A lysine on a target loop, just ahead of a hydrophobic strand, was the site's most distinctive residue, offering a positive tip, a long aliphatic stem and an accessible backbone. It belonged to an AMP-dependent synthetase and ligase from Nitrosopumilales, possibly a single domain of that protein, and the binder was a 117-residue nanobody. All structures were computer models, and every effect on binding was predicted from them rather than measured.

Target sequence: MLSYLNKKISDAASIAIPDDITGEAIVVFFVSDVSEKLPVSEISDYVAEKIGKLARPKLLFQLSDLPKTRTGKIMRRLLKSKLLGDDLGDLSSLENPDVLDEIEKLS

Starting nanobody: DVQLVESGGGVVQPGGSLRLSCVASGYTDSVAYMGWYRQAPGKEREKVAHILSGRTKFYADSAKGRFTISRDESKNTVYLQMNSLRPEDTAAYYCRAQPEFQITAYWGQGTLVTVSS

The two are predicted to dock like this:
């Protein structure tokens, strides 16, 4: 159990996007409340433990929070839509809409 | 260490066009994310467009229909074609790049675009 890694990374989500070379590429969004740069290996370890083993993420983005519902369910479709330029659809369940501006300003 | 150099800025009349270029050097592999950002005096930096290694493109609402992002992988260069320019497009334009498998993003020094009559 690698619980000490969770102290630096509080949440993460992965999505798959189209890729001309590999068919799909993995993108990870992670949340950290420490100000220091995190090694890619720590992020990868957290993702493997929390989400399951993934292909090596092609892109990694740090956010202050993830888009989520009132109950804390991560809204992965919004991450993907913002990155791909798709219509966001219904936002009525989105608890923290300010995160969408942060994703657009990335960073 | 990655270095980004923007060029193509200048002074143009409303309705005019400019093509910005950003040349990336000093990295070993491919760049997974390239984006154009701008900052007008007294405003926060905002994204204008980005292009991914799979060539998926994003445009901010202010850019849709007027600007086109593209990349030339053989030259490690990203472009922003800006048409139908307006005075509110006046800003410093910055290139941002993120190499594959890294969390570090790199920024260029910026190129000035002034749209005035």
């Amino acid at each position: 159990m690698l619980s000490y890694l969770n102290k630096k990374i509080s949440d993460a989500a992965s999505i798959a996007i189209p890729d001309d070379i590999t068919g799909e590429a993995i993108v990870v969004f992670f949340v950290s409340d420490v100000s220091e740069k995190l090694p890619v290996s720590e992020i990868s370890d957290y993702v493997a433990e929390k989400i399951g083993k993934l292909a090596r993420p092609k892109l990694l983005f740090q956010l202050s929070d993830l888009p989520k519902t009132r109950t804390g369910k991560i809204m992965r479709r919004l991450l993907k839509s913002k990155l791909l330029g798709d219509d966001l659809g219904d936002l009525s369940s989105l608890e923290n809409p300010d995160v969408l501006d942060e994703i657009e300003k990335l960073s | 260490d990655v270095q980004l150099v923007e060029s193509g800025g200048g002074v143009v009349q409303p309705g005019g066009s400019l093509r910005l270029s950003c040349v990336a050097s000093g990295y070993t592999d491919s760049v997974a994310y390239m984006g154009w950002y701008r900052q007008a005096p007294g405003k926060e930096r905002e994204k204008v467009a980005h292009i991914l290694s799979g060539r998926t493109k994003f445009y901010a609402d202010s850019a849709k229909g007027r600007f086109t992002i593209s990349r030339d992988e053989s030259k490690n260069t990203v472009y922003l074609q800006m048409n139908s320019l307006r005075p509110e497009d006046t800003a410093a334009y910055y290139c941002r790049a993120q190499p594959e498998f890294q969390i570090t993003a790199y920024w260029g020094q910026g190129t000035l675009v002034t749209v005035s009559s």

Numbering ran sequentially along each chain, without an antibody scheme. At the outset, the binder's CDR3 lay against that lysine, target Lys58, and reached a hydrophobic patch around target Phe30. CDR1 touched target Leu59, CDR2 covered target Leu83 and Leu84, and the framework met the target's C-terminal end. Each design was built on the incumbent, the best sequence so far, and compared with it. All replacements were in the binder.

The first design combined p.Thr56Leu and p.Lys57Thr in CDR2 and ranked better. Thr56 had rested on target Leu84, whereas leucine also reached target Ile17 and Pro18, plausibly covering more nonpolar surface. Position 57 only grazed target Leu84 before and after. The two effects were not separated, and both replacements entered the incumbent.

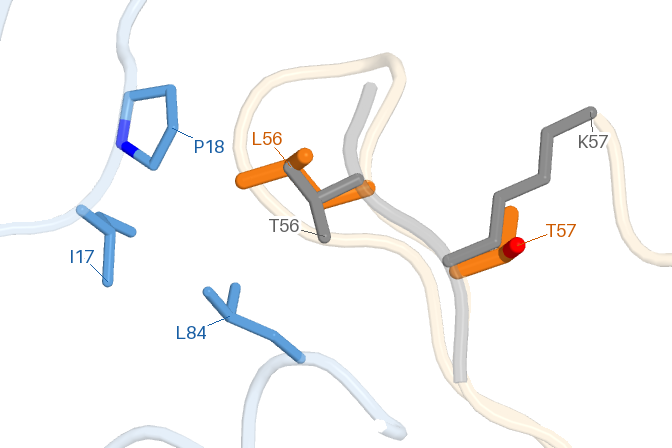
The replacements p.Thr56Leu and p.Lys57Thr near target Ile17, Pro18 and Leu84, with old side chains gray, new ones orange and target residues blue. Only one of the repeated predictions is pictured each time, with dashes for its possible hydrogen bonds; a bond that most other predictions lack is treated as absent in the text.

With p.Leu52Gly and p.Phe58Ala in CDR2, the design ranked far worse. Leu52 had lain against target Leu83, and Phe58 against target Gly85 and Glu104. The variant could not be placed reliably, so its contacts were unknown, though removing so much hydrophobic bulk was a possible cause.

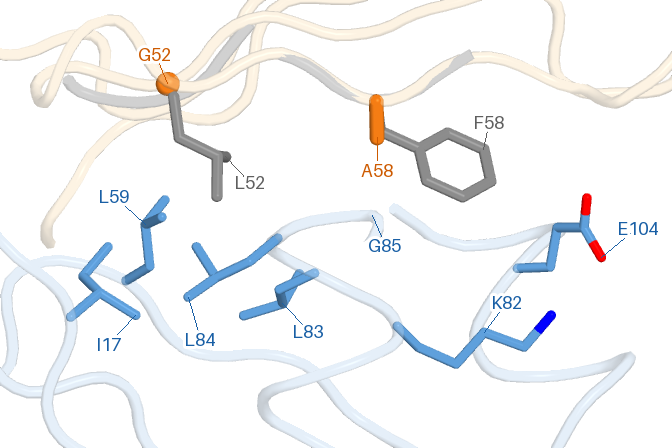
The replacements p.Leu52Gly and p.Phe58Ala, overlaid on the earlier pose, near target Leu83, Gly85 and Glu104.

The pair p.Leu52Ile and p.Leu56Asn left the ranking about level. Ile52 added target Ile17 and Leu59 to the existing Leu83 contact. Asn56 kept target Leu84 but exchanged packing on Ile17 and Pro18 for a hydrogen bond to the Pro18 backbone. Gains and losses may have cancelled, and the incumbent stayed.

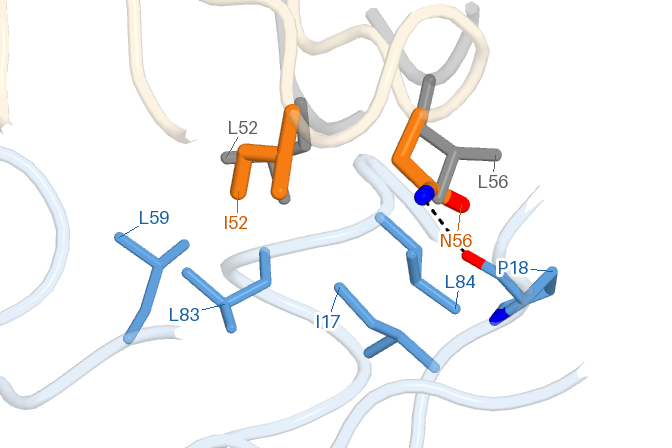
The replacements p.Leu52Ile and p.Leu56Asn among target Ile17, Pro18, Leu59, Leu83 and Leu84.

Combining p.Leu56Asn, p.Glu100Tyr and p.Ile103Val brought a large predicted loss. Asn56 retained only target Leu84. In CDR3, Tyr100 still leaned on target Lys58 but could not form glutamate's salt bridge, while the shorter Val103 kept target Leu60 and lost Phe30 and Leu38. With several contacts thinning together, no single replacement could be blamed.

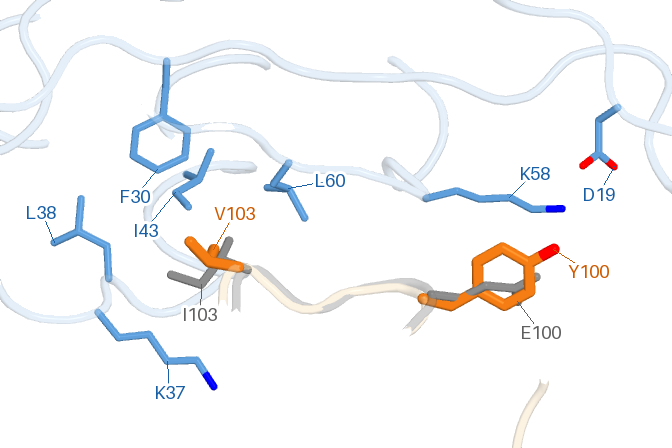
The replacements p.Glu100Tyr and p.Ile103Val near target Phe30, Leu38, Lys58 and Leu60.

The calculation strongly disfavored p.Arg96Lys with p.Phe101Asp, both in CDR3. Lys96 gained a hydrogen bond to the backbone of target Leu106, which arginine had only brushed. Asp101 preserved the main-chain hydrogen bond to target Lys58 and the Arg56 contact, but lost the ring's packing on Pro57 and Lys58. Despite its complementary charge, aspartate seemed a poor substitute for a broad aromatic face.

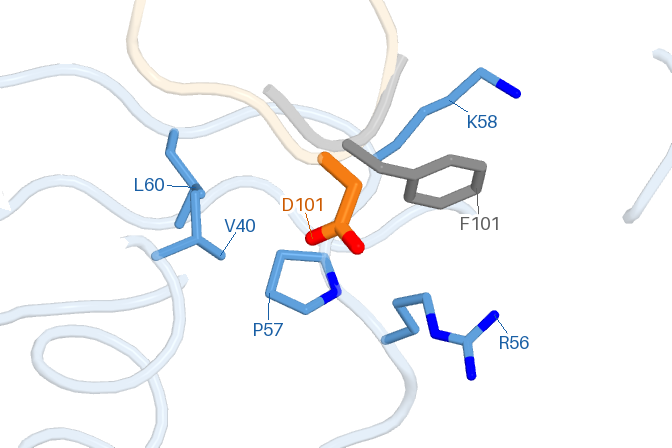
The replacement p.Phe101Asp beside target Arg56, Pro57 and Lys58.

In CDR1, p.Ala32Glu and p.Tyr33Ile underperformed badly in silico. Ala32 had sat against target Lys58 and Leu59, and Tyr33 against target Phe61. No dependable pose emerged. Glutamate might have been too large or too charged for alanine's place, but the isoleucine could also have been responsible.

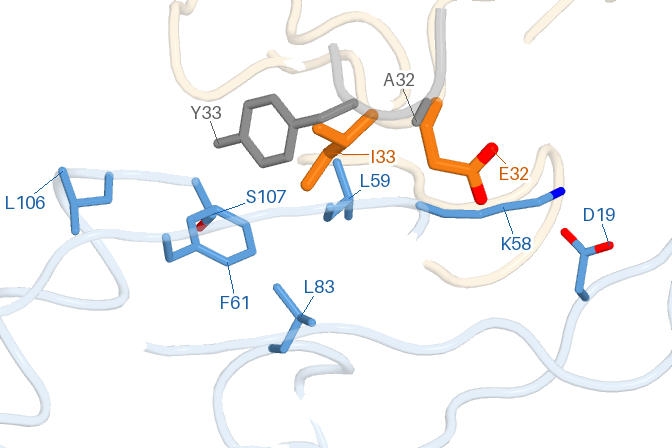
The replacements p.Ala32Glu and p.Tyr33Ile near target Lys58, Leu59 and Phe61.

A design carrying p.Ala32Gly, p.Phe58Ala and p.Phe101Tyr outperformed the incumbent in silico. Gly32 and Ala58 largely gave up their predecessors' packing, while Tyr101 reproduced phenylalanine's contacts with target Arg56, Pro57 and Lys58. Framework Lys47 gained a salt bridge to target Glu104, formerly touched by binder Phe58. The contacts did not clearly explain the gain, but all three replacements were carried forward. Alanine's acceptability at 58 also cast suspicion on Gly52 in the second design.

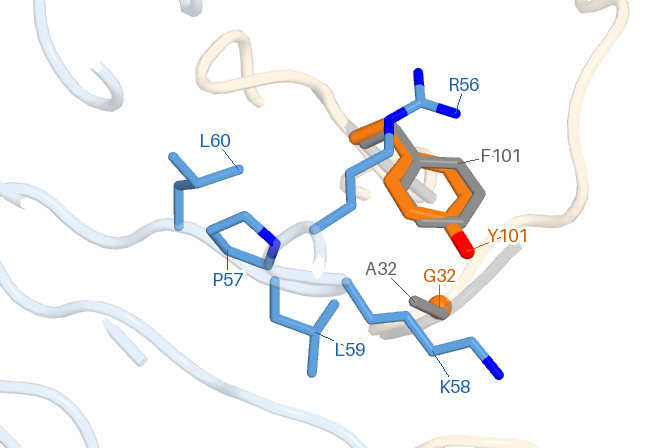
The replacements p.Ala32Gly and p.Phe101Tyr near target Arg56, Pro57, Lys58 and Leu59.

The calculation was indifferent to p.Leu52Ile with p.Ile103Val. Ile52 added target Leu59 to Leu83, whereas Val103 kept only Phe30 from a target patch that had included Lys37, Leu38, Ile43 and Leu60. Binder Ser53 gained a hydrogen bond to target Lys58, perhaps helping to offset the shorter reach. Neither replacement was kept.

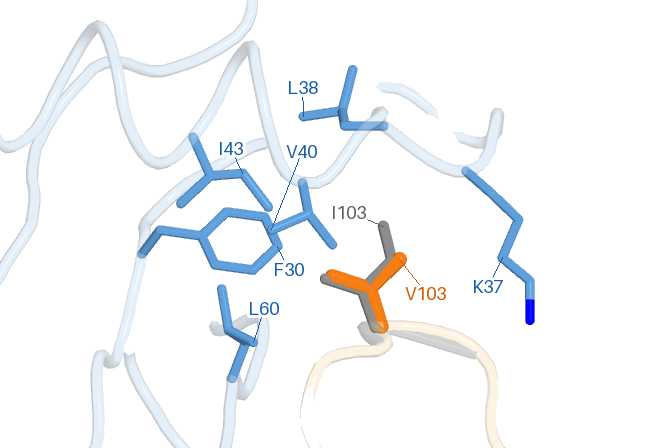
The replacement p.Ile103Val facing target Phe30, Leu38, Ile43 and Leu60.

The modelled interaction became much weaker with p.Tyr33Arg and p.Leu52Phe. Arg33 left target Phe61 for Leu59 and hydrogen-bonded to the target backbone at Leu106 as well as Ser107. Phe52 spread from target Leu83 onto Ile17, Leu59 and Leu84. However, binder His50 lost its packing on target Leu83 and binder Tyr37 lost target Lys105, suggesting that the added bulk displaced its neighbours.

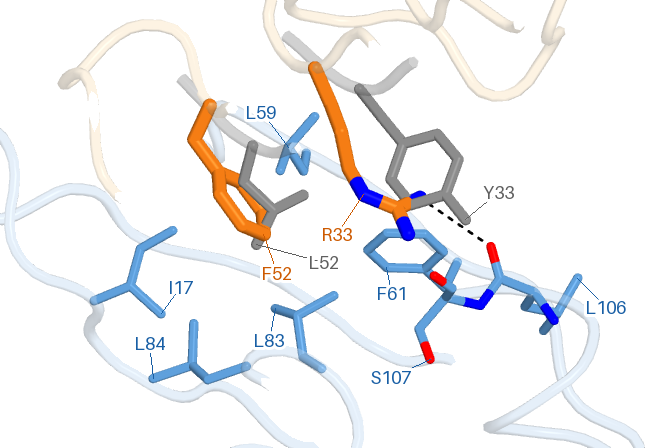
The replacements p.Tyr33Arg and p.Leu52Phe near target Leu59, Phe61, Leu83 and Ser107.

Together, p.Gly32Ala, p.Arg55Gly and p.Ala58Gly ranked about even with the incumbent, which was retained. Ala32 regained target Lys58 and Leu59, Gly55 gave up a salt bridge to target Asp20, and position 58 remained marginal. The salt bridge appeared dispensable, at least in this combination.

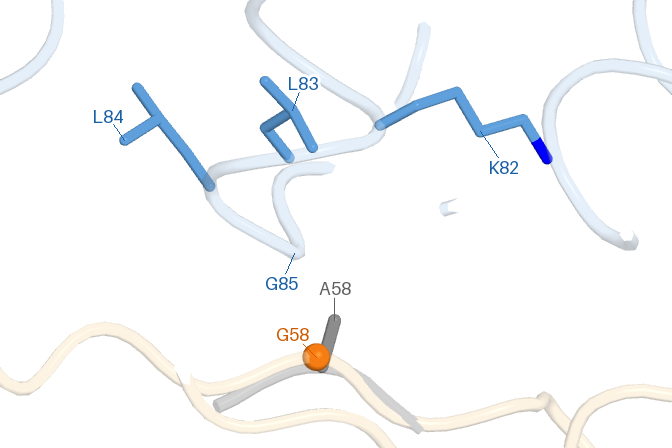
The replacement p.Ala58Gly beside target Lys82, Leu83, Leu84 and Gly85.

Pairing p.Tyr33Arg with p.Leu52Ile gave a predicted loss. Arg33 kept tyrosine's contacts with target Phe61 and Ser107 and added Leu59, while Ile52 moved from target Leu83 to Leu59. Binder Gln98 lost target Phe61. Since Ile52 had appeared in level designs, arginine was the likelier burden. The ninth design differed only by having Phe52 and fared worse still, so isoleucine suited this background better than phenylalanine.

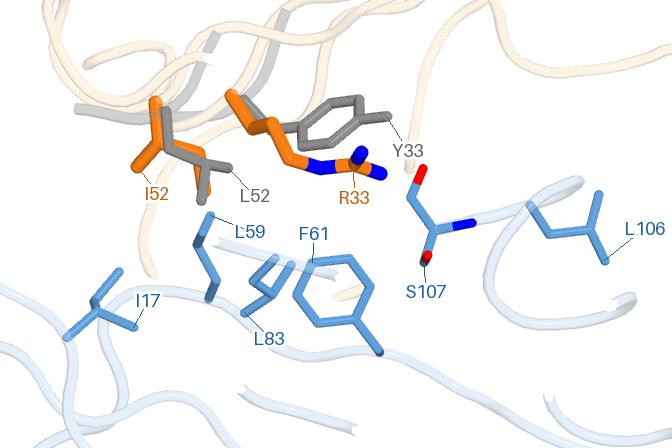
The replacements p.Tyr33Arg and p.Leu52Ile near target Leu59, Phe61, Leu83 and Ser107.

With p.Ser53Pro and p.Leu56Asn in CDR2, the modelled interaction grew stronger. Ser53 had scarcely reached target Asp19, but proline settled against target Lys58 and Leu59 and may have stiffened the loop. Asn56 traded some nonpolar packing for the hydrogen bond to the target Pro18 backbone, keeping Leu84, and binder Leu52 picked up target Ile17. Earlier designs with Asn56 had brought no gain, which hinted at the proline without isolating it. Both joined the incumbent.

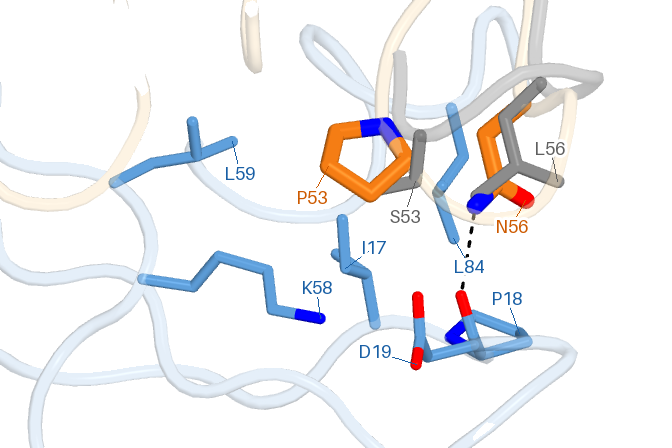
The replacements p.Ser53Pro and p.Leu56Asn near target Pro18, Lys58, Leu59 and Leu84.

The design with p.Tyr33Asp and p.Leu52Val ranked far below the incumbent. Tyr33 had covered target Phe61 and Leu106, and Leu52 had bridged target Ile17 and Leu83. The variant's placement was too uncertain to interpret. A carboxylate beside hydrophobic residues, or valine's shorter reach, could have accounted for the result.

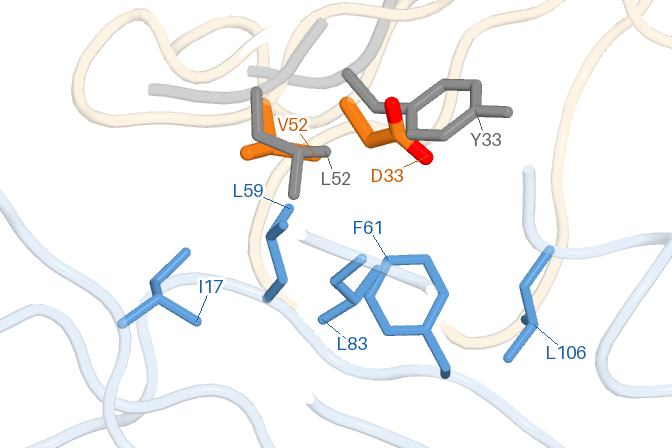
The replacements p.Tyr33Asp and p.Leu52Val near target Ile17, Phe61, Leu83 and Leu106.

In CDR3, p.Glu100Lys and p.Thr104Glu produced no appreciable predicted change and were not adopted. Lys100 still lay along target Lys58 despite their like charges, and Glu104 replaced threonine's hydrogen bond to target Lys37 with packing. The incumbent's Glu100 had formed no salt bridge in this model, which may explain why charge reversal was tolerated.

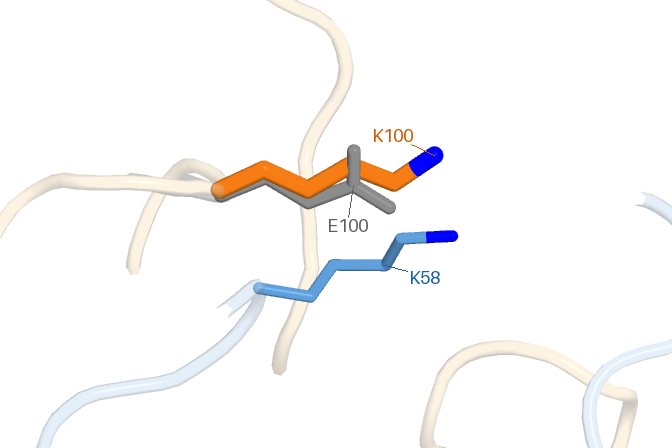
The replacement p.Glu100Lys beside target Lys58.

A steep predicted loss followed p.Leu52Ser and p.Tyr101Arg. Leu52 had engaged target Ile17 and Leu83, and Tyr101 the target loop from Arg56 to Lys58. Modelling yielded no trustworthy arrangement. Serine offered little to a hydrophobic surface and arginine brought positive charge to a basic loop, so either could have contributed.

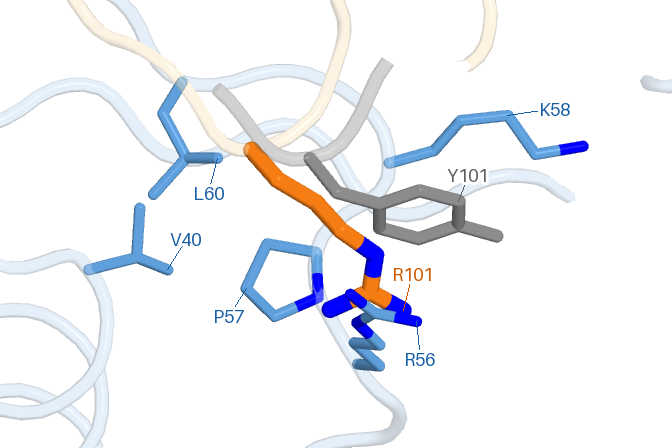
The replacement p.Tyr101Arg, overlaid on the earlier pose, near target Arg56, Pro57 and Lys58.

The CDR3 replacements p.Gln98Leu and p.Thr104Glu were disfavored by the calculation. Leu98 stayed on target Phe61 but lacked the amide that had hydrogen-bonded to the target Leu60 backbone. Glu104 turned threonine's hydrogen bond with target Lys37 into a salt bridge. Because Glu104 had already appeared in a level design, the unpartnered backbone was the more plausible cost.

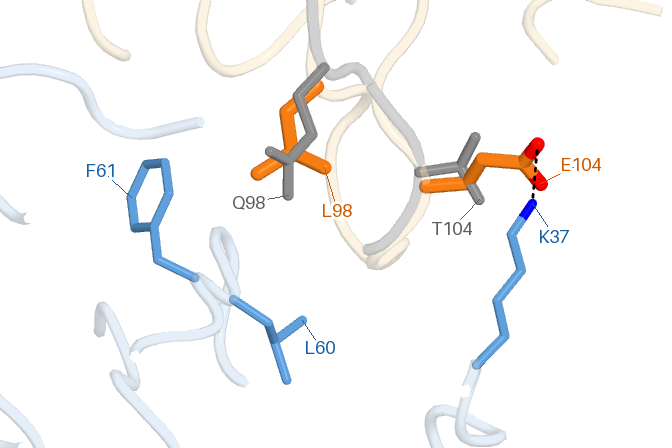
The replacements p.Gln98Leu and p.Thr104Glu near target Lys37, Leu60 and Phe61.

With p.Gly32Ala, p.Ala58Ser and p.Thr104Glu, the design underperformed in silico. Ala32 closed on target Leu59 as binder Pro53 lost it, possibly through competition for space. Ser58 stayed as peripheral as alanine, and Glu104 drifted from target Lys37. Binder Lys47 also lost its hydrogen bond to the target Glu104 backbone. A restored salt bridge from binder Glu100 to target Lys58 evidently did not compensate.

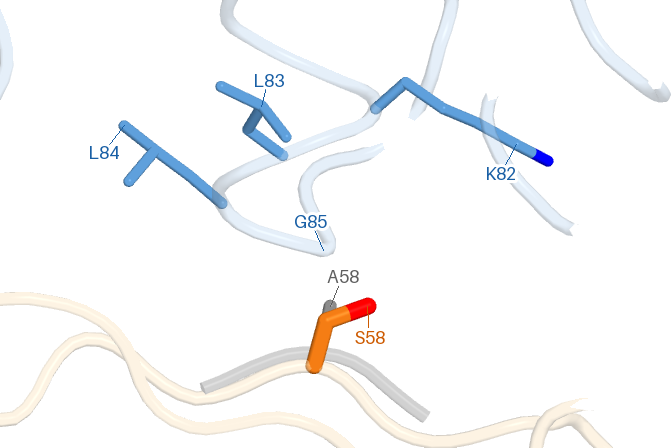
The replacement p.Ala58Ser beside target Lys82, Leu83, Leu84 and Gly85.

Introducing p.Gly54Glu in CDR2 and p.Ile103Phe in CDR3 weakened the modelled interaction greatly. Where glycine had made little contact, Glu54 hydrogen-bonded to the target Asp20 backbone but put negative charge beside target Asp19 and Asp20. Binder Asn56 lost its bond to target Pro18. Phe103 kept only target Lys37, losing Phe30 and Leu38. Charge repulsion and a poorly fitting ring were both credible causes.

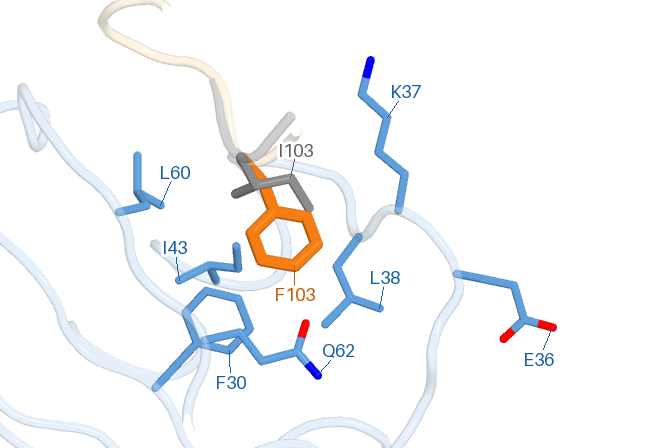
The replacement p.Ile103Phe near target Phe30, Lys37 and Leu38.

The combination of p.Tyr33Asn and p.Asn56Ser ranked about the same, leaving the incumbent in place. Asn33 largely withdrew from target Phe61 and Leu106, and Ser56 from target Pro18 and Leu84. New hydrogen bonds from binder Tyr37 and Lys47 to the target's C-terminal end may have compensated. The aromatic ring at 33 was thus not indispensable.

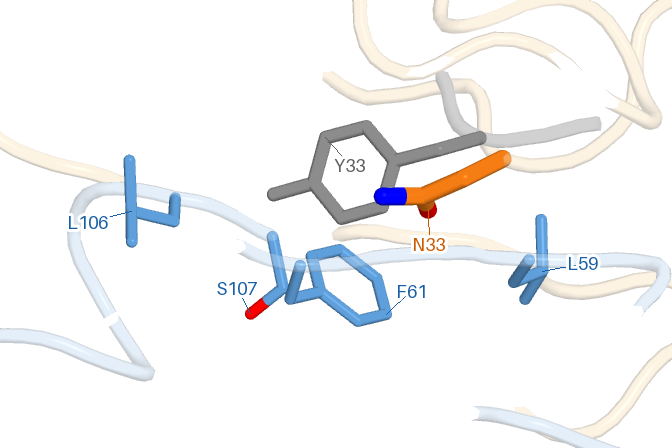
The replacement p.Tyr33Asn near target Leu59, Phe61, Leu106 and Ser107.

The twelfth design was the best overall, ranking far above the start with a confidently predicted interface. It carried p.Ala32Gly, p.Ser53Pro, p.Thr56Asn, p.Lys57Thr, p.Phe58Ala and p.Phe101Tyr.

Final nanobody: DVQLVESGGGVVQPGGSLRLSCVASGYTDSVGYMGWYRQAPGKEREKVAHILPGRNTAYADSAKGRFTISRDESKNTVYLQMNSLRPEDTAAYYCRAQPEYQITAYWGQGTLVTVSS

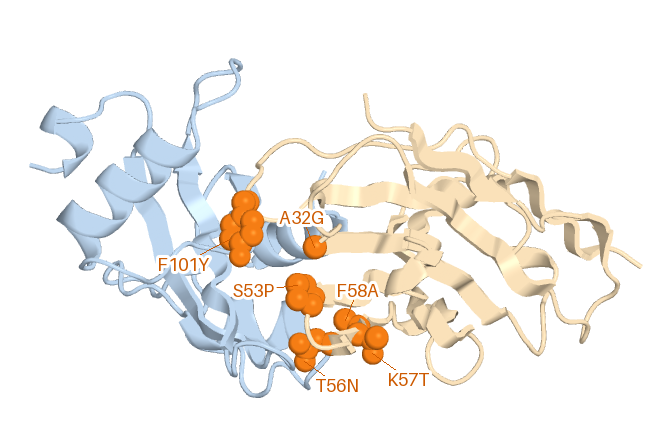
The final complex, with the target pale blue, the binder pale orange and side chains differing from the start as orange spheres.

The predictions favored a binder that covered the target's hydrophobic patches with well-sized side chains and hydrogen-bonded to its exposed backbone. As replacements were always combined, most preferences remained inferences. In CDR3, these were an aromatic residue at 101 against target Arg56 to Lys58, glutamine at 98 for the target Leu60 backbone, and isoleucine at 103 on target Phe30 and Leu38. In CDR2, they were leucine or isoleucine at 52 near target Leu83, proline at 53 against target Lys58 and Leu59, and asparagine or leucine at 56 beside target Pro18 and Leu84. Positions 32 and 58 could stay small, and 33 accepted tyrosine or asparagine. Framework Tyr37, Glu44 and Lys47 held target Glu104 and Lys105 but were never varied.

The calculation disfavored designs with charge at binder positions 32, 33 or 101, an acid at 54 beside the target's aspartates, a small or aromatic residue at 52, leucine at 98, or phenylalanine at 103. Extra salt bridges did not reliably improve predicted binding.